# Replacements in a minibinder against HigA

The target is the bacterial killer suppression protein HigA.

Target sequence: MDVNFKSKKLKKVCESMKELQKNFGRQCARKIARRLEVLVSADNLEHVPHTPPERCHQLTQDKDELFAVDVEKQWRIIFIPDHNPIPRKKDGGIDKEKITSIVITDICEDYHR

Starting binder sequence: DIERIVKEAFERLYKKAKGNIKNVRILMLQLQATLMDQGISDEEIEEIAKIFEEEFKEYEEKQ

Predicted structure:
Amino acid sequence: MDVNFKSKKLKKVCESMKELQKNFGRQCARKIARRLEVLVSADNLEHVPHTPPERCHQLTQDKDELFAVDVEKQWRIIFIPDHNPIPRKKDGGIDKEKITSIVITDICEDYHR
Amino acid sequence: DIERIVKEAFERLYKKAKGNIKNVRILMLQLQATLMDQGISDEEIEEIAKIFEEEFKEYEEKQ
Repeated sequence: MDVNFKSKKLKKVCESMKELQKNFGRQCARKIARRLEVLVSADNLEHVPHTPPERCHQLTQDKDELFAVDVEKQWRIIFIPDHNPIPRKKDGGIDKEKITSIVITDICEDYHR
Repeated sequence: DIERIVKEAFERLYKKAKGNIKNVRILMLQLQATLMDQGISDEEIEEIAKIFEEEFKEYEEKQ
């Protein structure tokens, strides 16, 4: 998929192994790089694994368009579909097979604490 | 020859990204993570990153 970043700061951090390590530590940085590669390599959002280690899933907040993949422990990459309009099935659920572009909005510890 | 290896890796990742140059940066991060797992030093990873950025710059200048 196409992977974009919500902010210039997040983009700068996620495009440099040195910056990733500085912000998240060596082990977490390596796993973030692997998760980002999984997102880039997937043809669409349906192909992002729902099983460990990724555990791709939709978050249950208002504005129910948020998704997460696990990095390690309680760390997650948070993203949204980068489509306007967002593709939906007849039942109103997001049509993940049609999602080919995403925006990373945050990399955080336990987004739903 | 590290420079040749990095240039060959860049071309391979560029094809994998189907010419989406911004995605090549992400793929190159994963390659660096793999090399770190294999015991490549942080100094060597930084050298690889510098060579990669030079190659990236050349592709941007073709636009």

All structures and effects described here come from computation, and none was measured experimentally.

## Asp37 to Glu and Gln38 to Ala

This mutant, with two replacements in binder helix 2, ranks about level with the starting design, which remains the current lead. Binder Asp37 forms salt bridges with target Arg30 and Arg34, whereas the longer Glu engages only Arg30. Neither side chain at position 38 makes a lasting target contact.

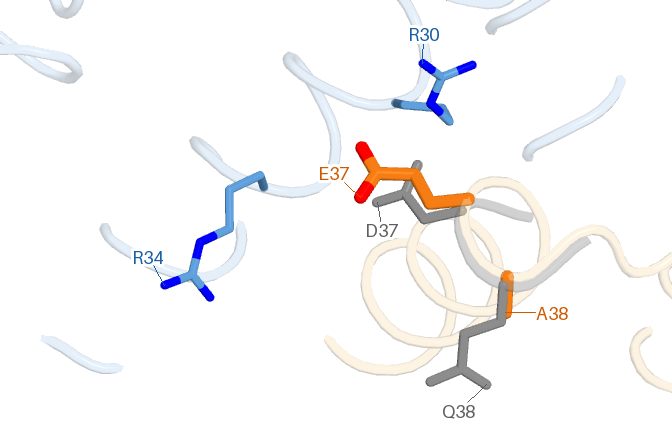
Asp37 to Glu and Gln38 to Ala with target Arg30 and Arg34, showing old side chains in gray, new ones in orange and target residues in blue. Here and below, any dashes link polar atoms that lie close in one sampled model; the discussion ignores those that don't recur across predictions.

## Gln30 to Gly and Asp37 to Glu

The modelled interaction gets stronger, and both replacements enter the current lead. Gln30, in binder helix 2, rested against target Ala33 and Glu37, which Gly only grazes. Binder Glu37 now bridges both target Arg30 and Arg34, and binder Thr34 gains a hydrogen bond to the latter. Removing bulk may let the helix settle differently, although neither replacement is tested alone.

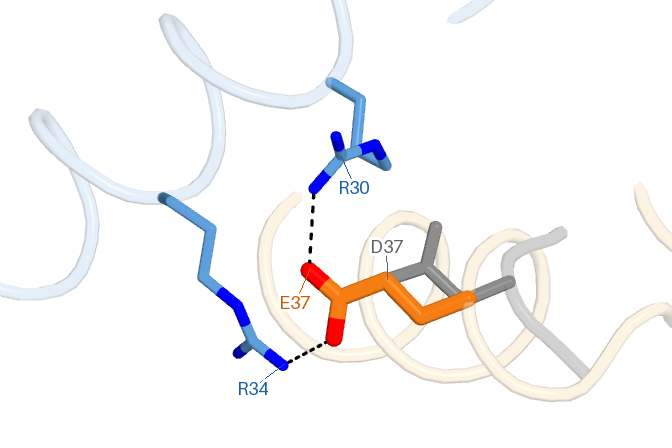
Asp37 to Glu beside target Arg30 and Arg34.

## Asn20 to Gln and Leu29 to Trp

This mutant is far inferior by the score and is discarded. Leu29, in binder helix 2, fits against target Ser16, Met17 and Leu20. Trp trades the last two for target Cys14, Glu15 and Leu36, suggesting that its rings cannot occupy the same space. In the binder's loop, Gln20 also loses the hydrogen bond that Asn made to target Asp2.

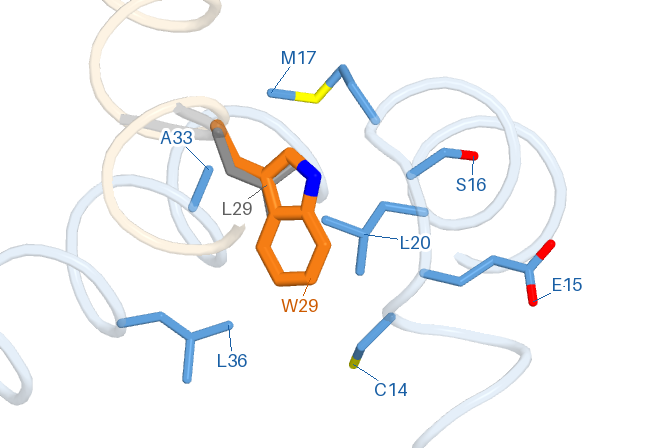
Leu29 to Trp among target Cys14, Met17, Leu20 and Leu36.

## Asn23 to His and Leu29 to Phe

The predicted effect is negative, so the current lead stands. Asn23, in binder helix 2, hydrogen-bonds to the backbone of target Met1 and Val3, and His loses both bonds. Binder Phe29, like Trp, gives up target Met17. Either loss could contribute.

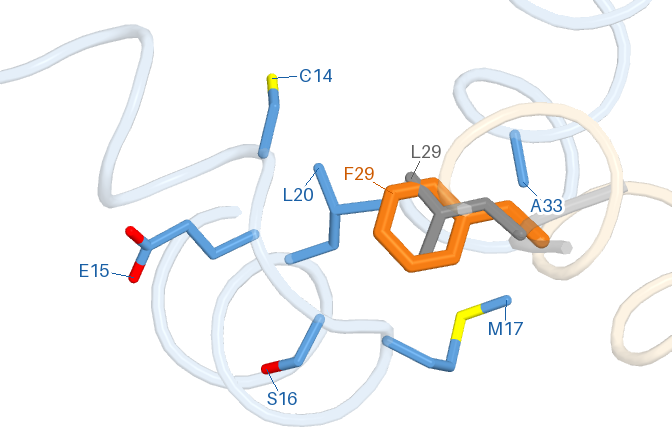
Leu29 to Phe with target Glu15, Ser16, Met17 and Leu20.

## Gly30 to Ala and Thr34 to Ile

The ranking hardly moves, and neither helix 2 replacement is kept. Binder Ala30 reaches target Glu37, while Ile34 exchanges a hydrogen bond to target Arg34 for packing against it. The added packing may offset the lost polar contact.

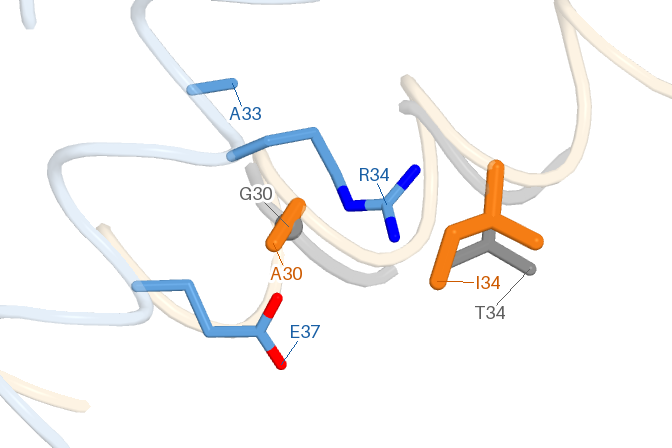
Gly30 to Ala and Thr34 to Ile opposite target Ala33, Arg34 and Glu37.

## Asn23 to Ser and Met36 to Tyr

This pair ranks worse and is dropped. The shorter binder Ser23 loses the hydrogen bonds to the target's first three residues. Further along helix 2, flexible Met36 lies against target Met17, Arg26 and Arg30, whereas Tyr retains only Arg26, albeit with a hydrogen bond.

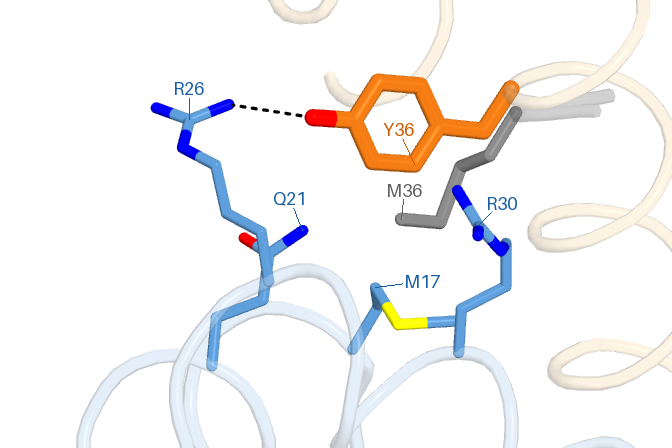
Met36 to Tyr near target Met17, Gln21, Arg26 and Arg30.

## Lys16 to Glu and Met36 to Leu

The predicted effect is neutral, leaving the current lead in place. Binder Leu36 preserves packing with target Met17 and Arg30, so another aliphatic chain seems acceptable here. Lys16, in binder helix 1, only brushes target Ser41, and reversing its charge sacrifices little contact.

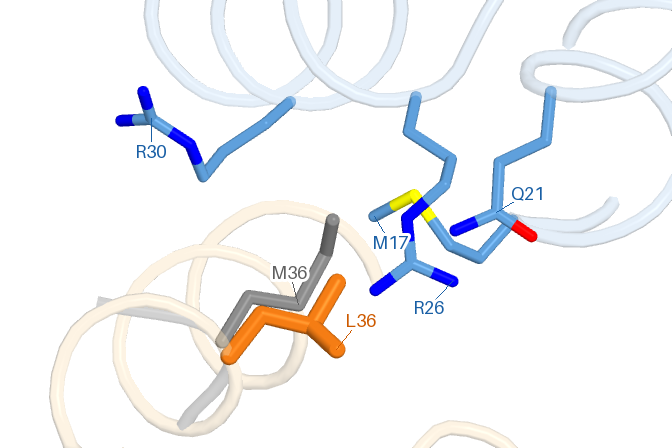
Met36 to Leu near target Met17, Gln21, Arg26 and Arg30.

## Lys16 to His and Gly30 to Asn

Here the modelled interaction gets weaker, and the mutant is set aside. Binder His16 and Asn30 gain hydrogen bonds to target Ser41 and Arg34, respectively. Binder Asn23 loses its bond to target Asp2, but that also happened in a neutral mutant, so the contacts do not explain the decline.

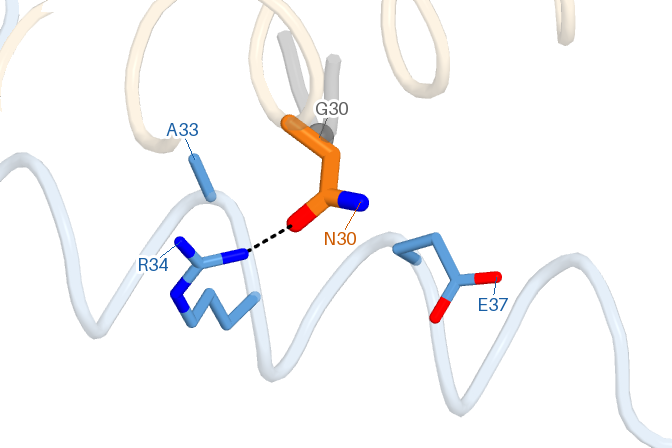
Gly30 to Asn facing target Ala33, Arg34 and Glu37.

## Gly30 to Ala and Ile51 to His

By the score, this mutant roughly equals the current lead and does not displace it. Binder Ala30 again meets target Glu37, suggesting room for a methyl group. Position 51, in binder helix 3, has no persistent target contact before or after.

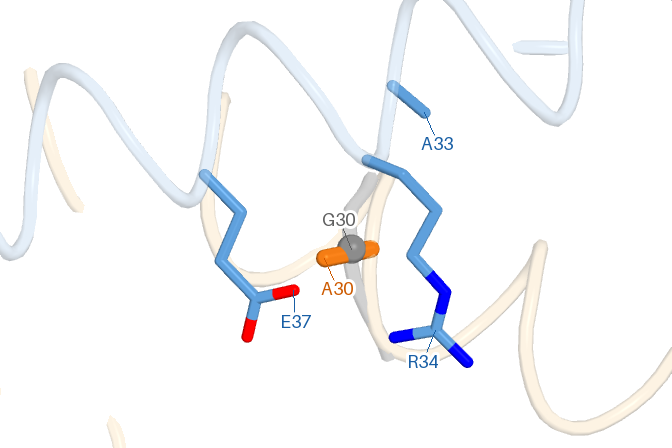
Gly30 to Ala facing target Ala33, Arg34 and Glu37.

## Ile26 to Leu and Glu37 to Val

The modelled interaction stays about as strong, and neither replacement is adopted. Ile26, in binder helix 2, covers a hydrophobic patch of target Val3, Phe5, Leu36 and Val40, and Leu keeps all but Leu36. Binder Val37 gives up the salt bridges but still leans on target Arg30, so those charge pairs appear dispensable.

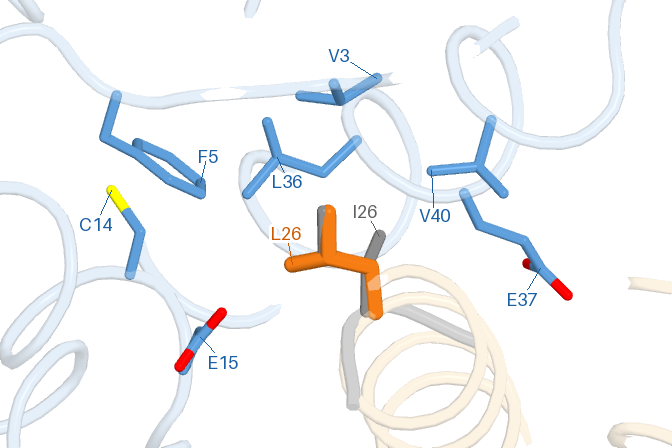
Ile26 to Leu with target Val3, Phe5, Leu36 and Val40.

## Asn23 to Phe and Met36 to Asp

The predicted effect is strongly negative, and the pair is rejected. Binder Phe23 offers packing but none of the hydrogen bonds of Asn. Binder Asp36 forms salt bridges with target Arg26 and Arg30 while abandoning Met17. Complementary charge apparently cannot make up for the combined losses.

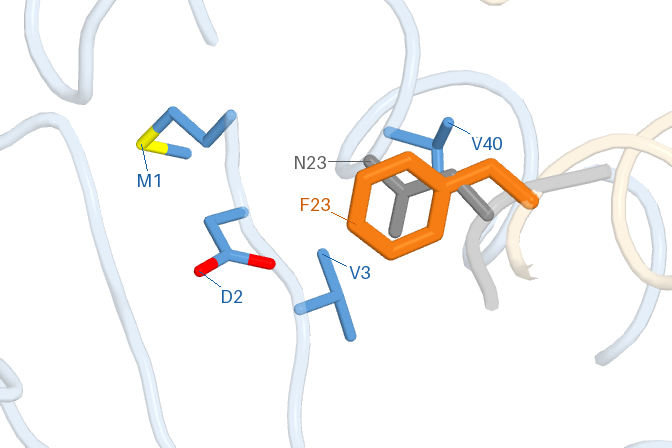
Asn23 to Phe beside target Met1, Asp2, Val3 and Val40.

## Lys22 to Ile and Thr34 to Arg

This mutant is superior by the score, and both helix 2 replacements join the current lead. Binder Lys22 scarcely reached target Asn4, whereas Ile nestles against target Phe5 and Lys11, plausibly extending the hydrophobic contact. Binder Arg34 forms a salt bridge with target Glu37 and, in place of the Thr hydrogen bond, lies against target Arg34 despite their like charges. The two contributions cannot be separated.

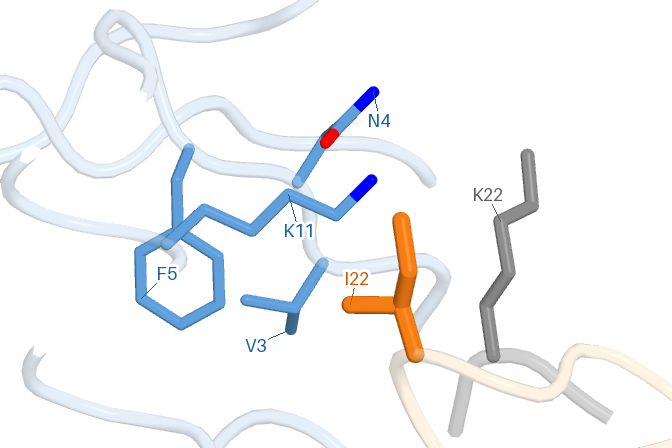
Lys22 to Ile with target Val3, Asn4, Phe5 and Lys11.

## Asn23 to Trp and Met36 to Gln

The mutant ranks worse than the current lead and is not retained. Binder Trp23 hydrogen-bonds to the target backbone at Met1 instead of Val3. Polar Gln36 only skims target Met17, Arg26 and Arg30, so the loss of methionine's packing may contribute.

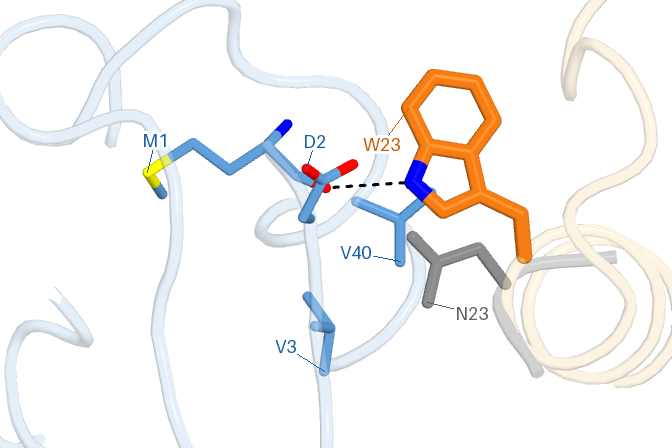
Asn23 to Trp beside target Met1, Asp2, Val3 and Val40.

## Arg4 to Asp and Asn20 to Lys

There is essentially no predicted effect, and the current lead stays. Position 4, in binder helix 1, holds no stable target contact. Binder Lys20 turns a marginal contact with target Asp2 into a salt bridge, yet the pair brings no evident benefit.

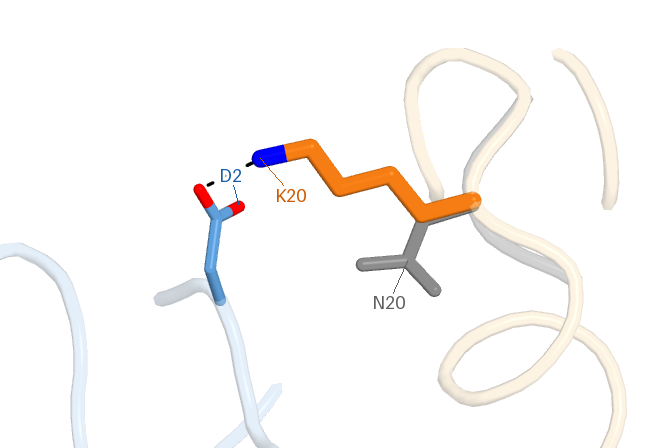
Asn20 to Lys next to target Asp2.

## Ile26 to Ala and Ala33 to Val

The modelled interaction gets much weaker, and both replacements are discarded. Binder Ala26 is probably too short to cover the patch of target Val3, Phe5, Leu36 and Val40. Val33, also in binder helix 2, keeps the contacts of Ala with target Arg30 and Arg34, but its bulk may matter too, since nearby binder residues lose packing.

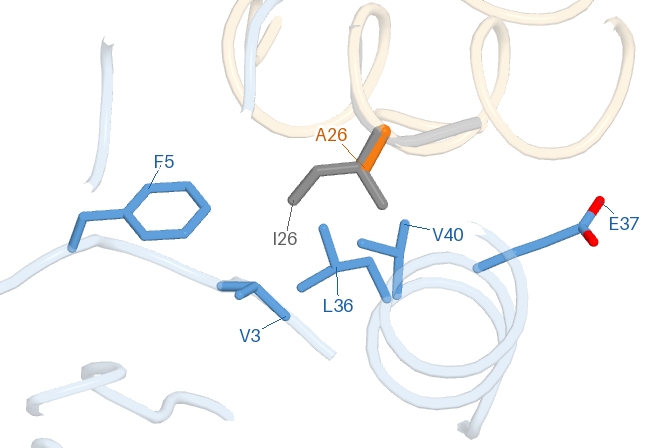
Ile26 to Ala with target Val3, Phe5, Leu36 and Val40.

## Gly30 to Asp and Ala33 to Ile

This combination is inferior by the score and goes no further. Binder Asp30 puts negative charge beside target Glu37, whose salbridge to binder Arg34 disappears. The larger Ile33 reaches target Met17 as binder Gln32 loses it. Repulsion and crowding are both plausible causes.

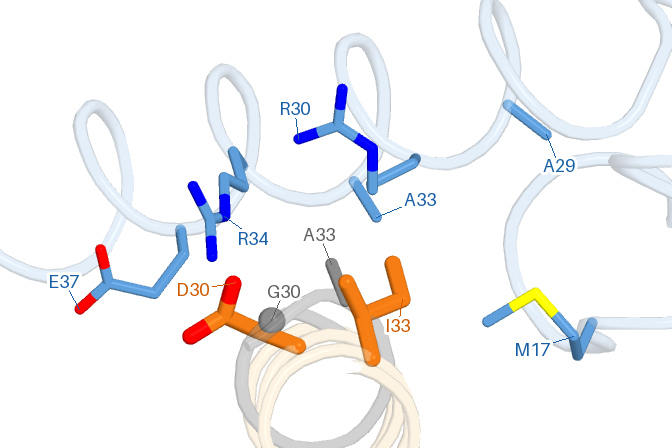
Gly30 to Asp and Ala33 to Ile among target Met17, Arg30, Ala33 and Glu37.

## Glu8 to Ala and Lys16 to Gln

These helix 1 replacements leave the ranking about the same and are not carried forward. Binder position 8 makes no sustained target contact, and Gln16, like Lys, only grazes target Ser41.

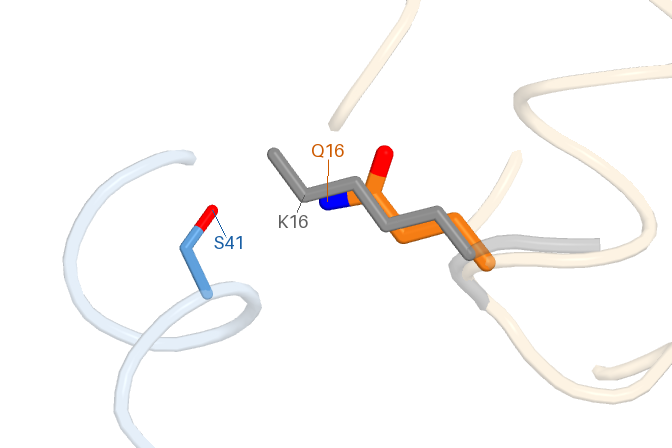
Lys16 to Gln near target Ser41.

## The resulting design and what HigA asks of a binder

The best design combines Lys22 to Ile, Gln30 to Gly, Thr34 to Arg and Asp37 to Glu. It ranks far better than the start, and its interface is predicted with confidence.

Final binder sequence: DIERIVKEAFERLYKKAKGNIINVRILMLGLQARLMEQGISDEEIEEIAKIFEEEFKEYEEKQ

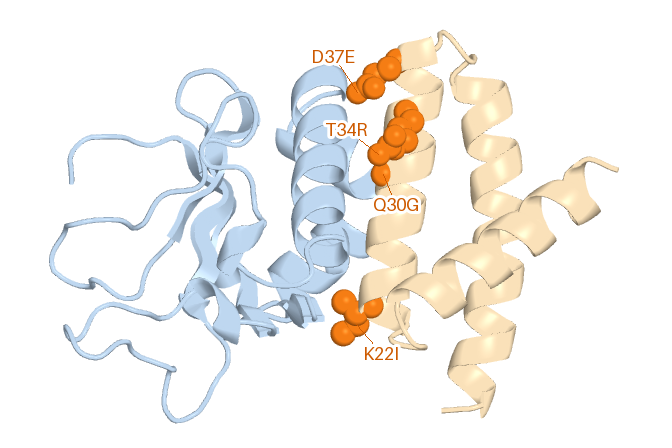
The final complex, with the target in pale blue, the binder in pale orange and side chains that differ from the start as orange spheres.

The predictions favor an interface carried by binder helix 2, although paired replacements make each positional preference an inference. Binder position 26 suits Ile or Leu against the target patch around Phe5 and Val40, with Ile22 alongside. Binder Leu29 and either Met or Leu at 36 cover target Met17, while binder Asn23 hydrogen-bonds to the target backbone. Small residues fare best facing the target helix from Arg30 to Glu37: Gly or Ala at binder position 30, and Ala at 33.

Around this core, binder Arg34 pairs with target Glu37, and binder Glu37 with target Arg30 and Arg34. From binder helix 3, Asp42 and Glu46 reach target Arg26 and Lys18, respectively. Additional salt bridges do not reliably help. The predictions argue against replacing binder Asn23, shrinking Ile26, or placing aromatic rings at 29, larger polar side chains at 30, branched ones at 33 or polar ones at 36.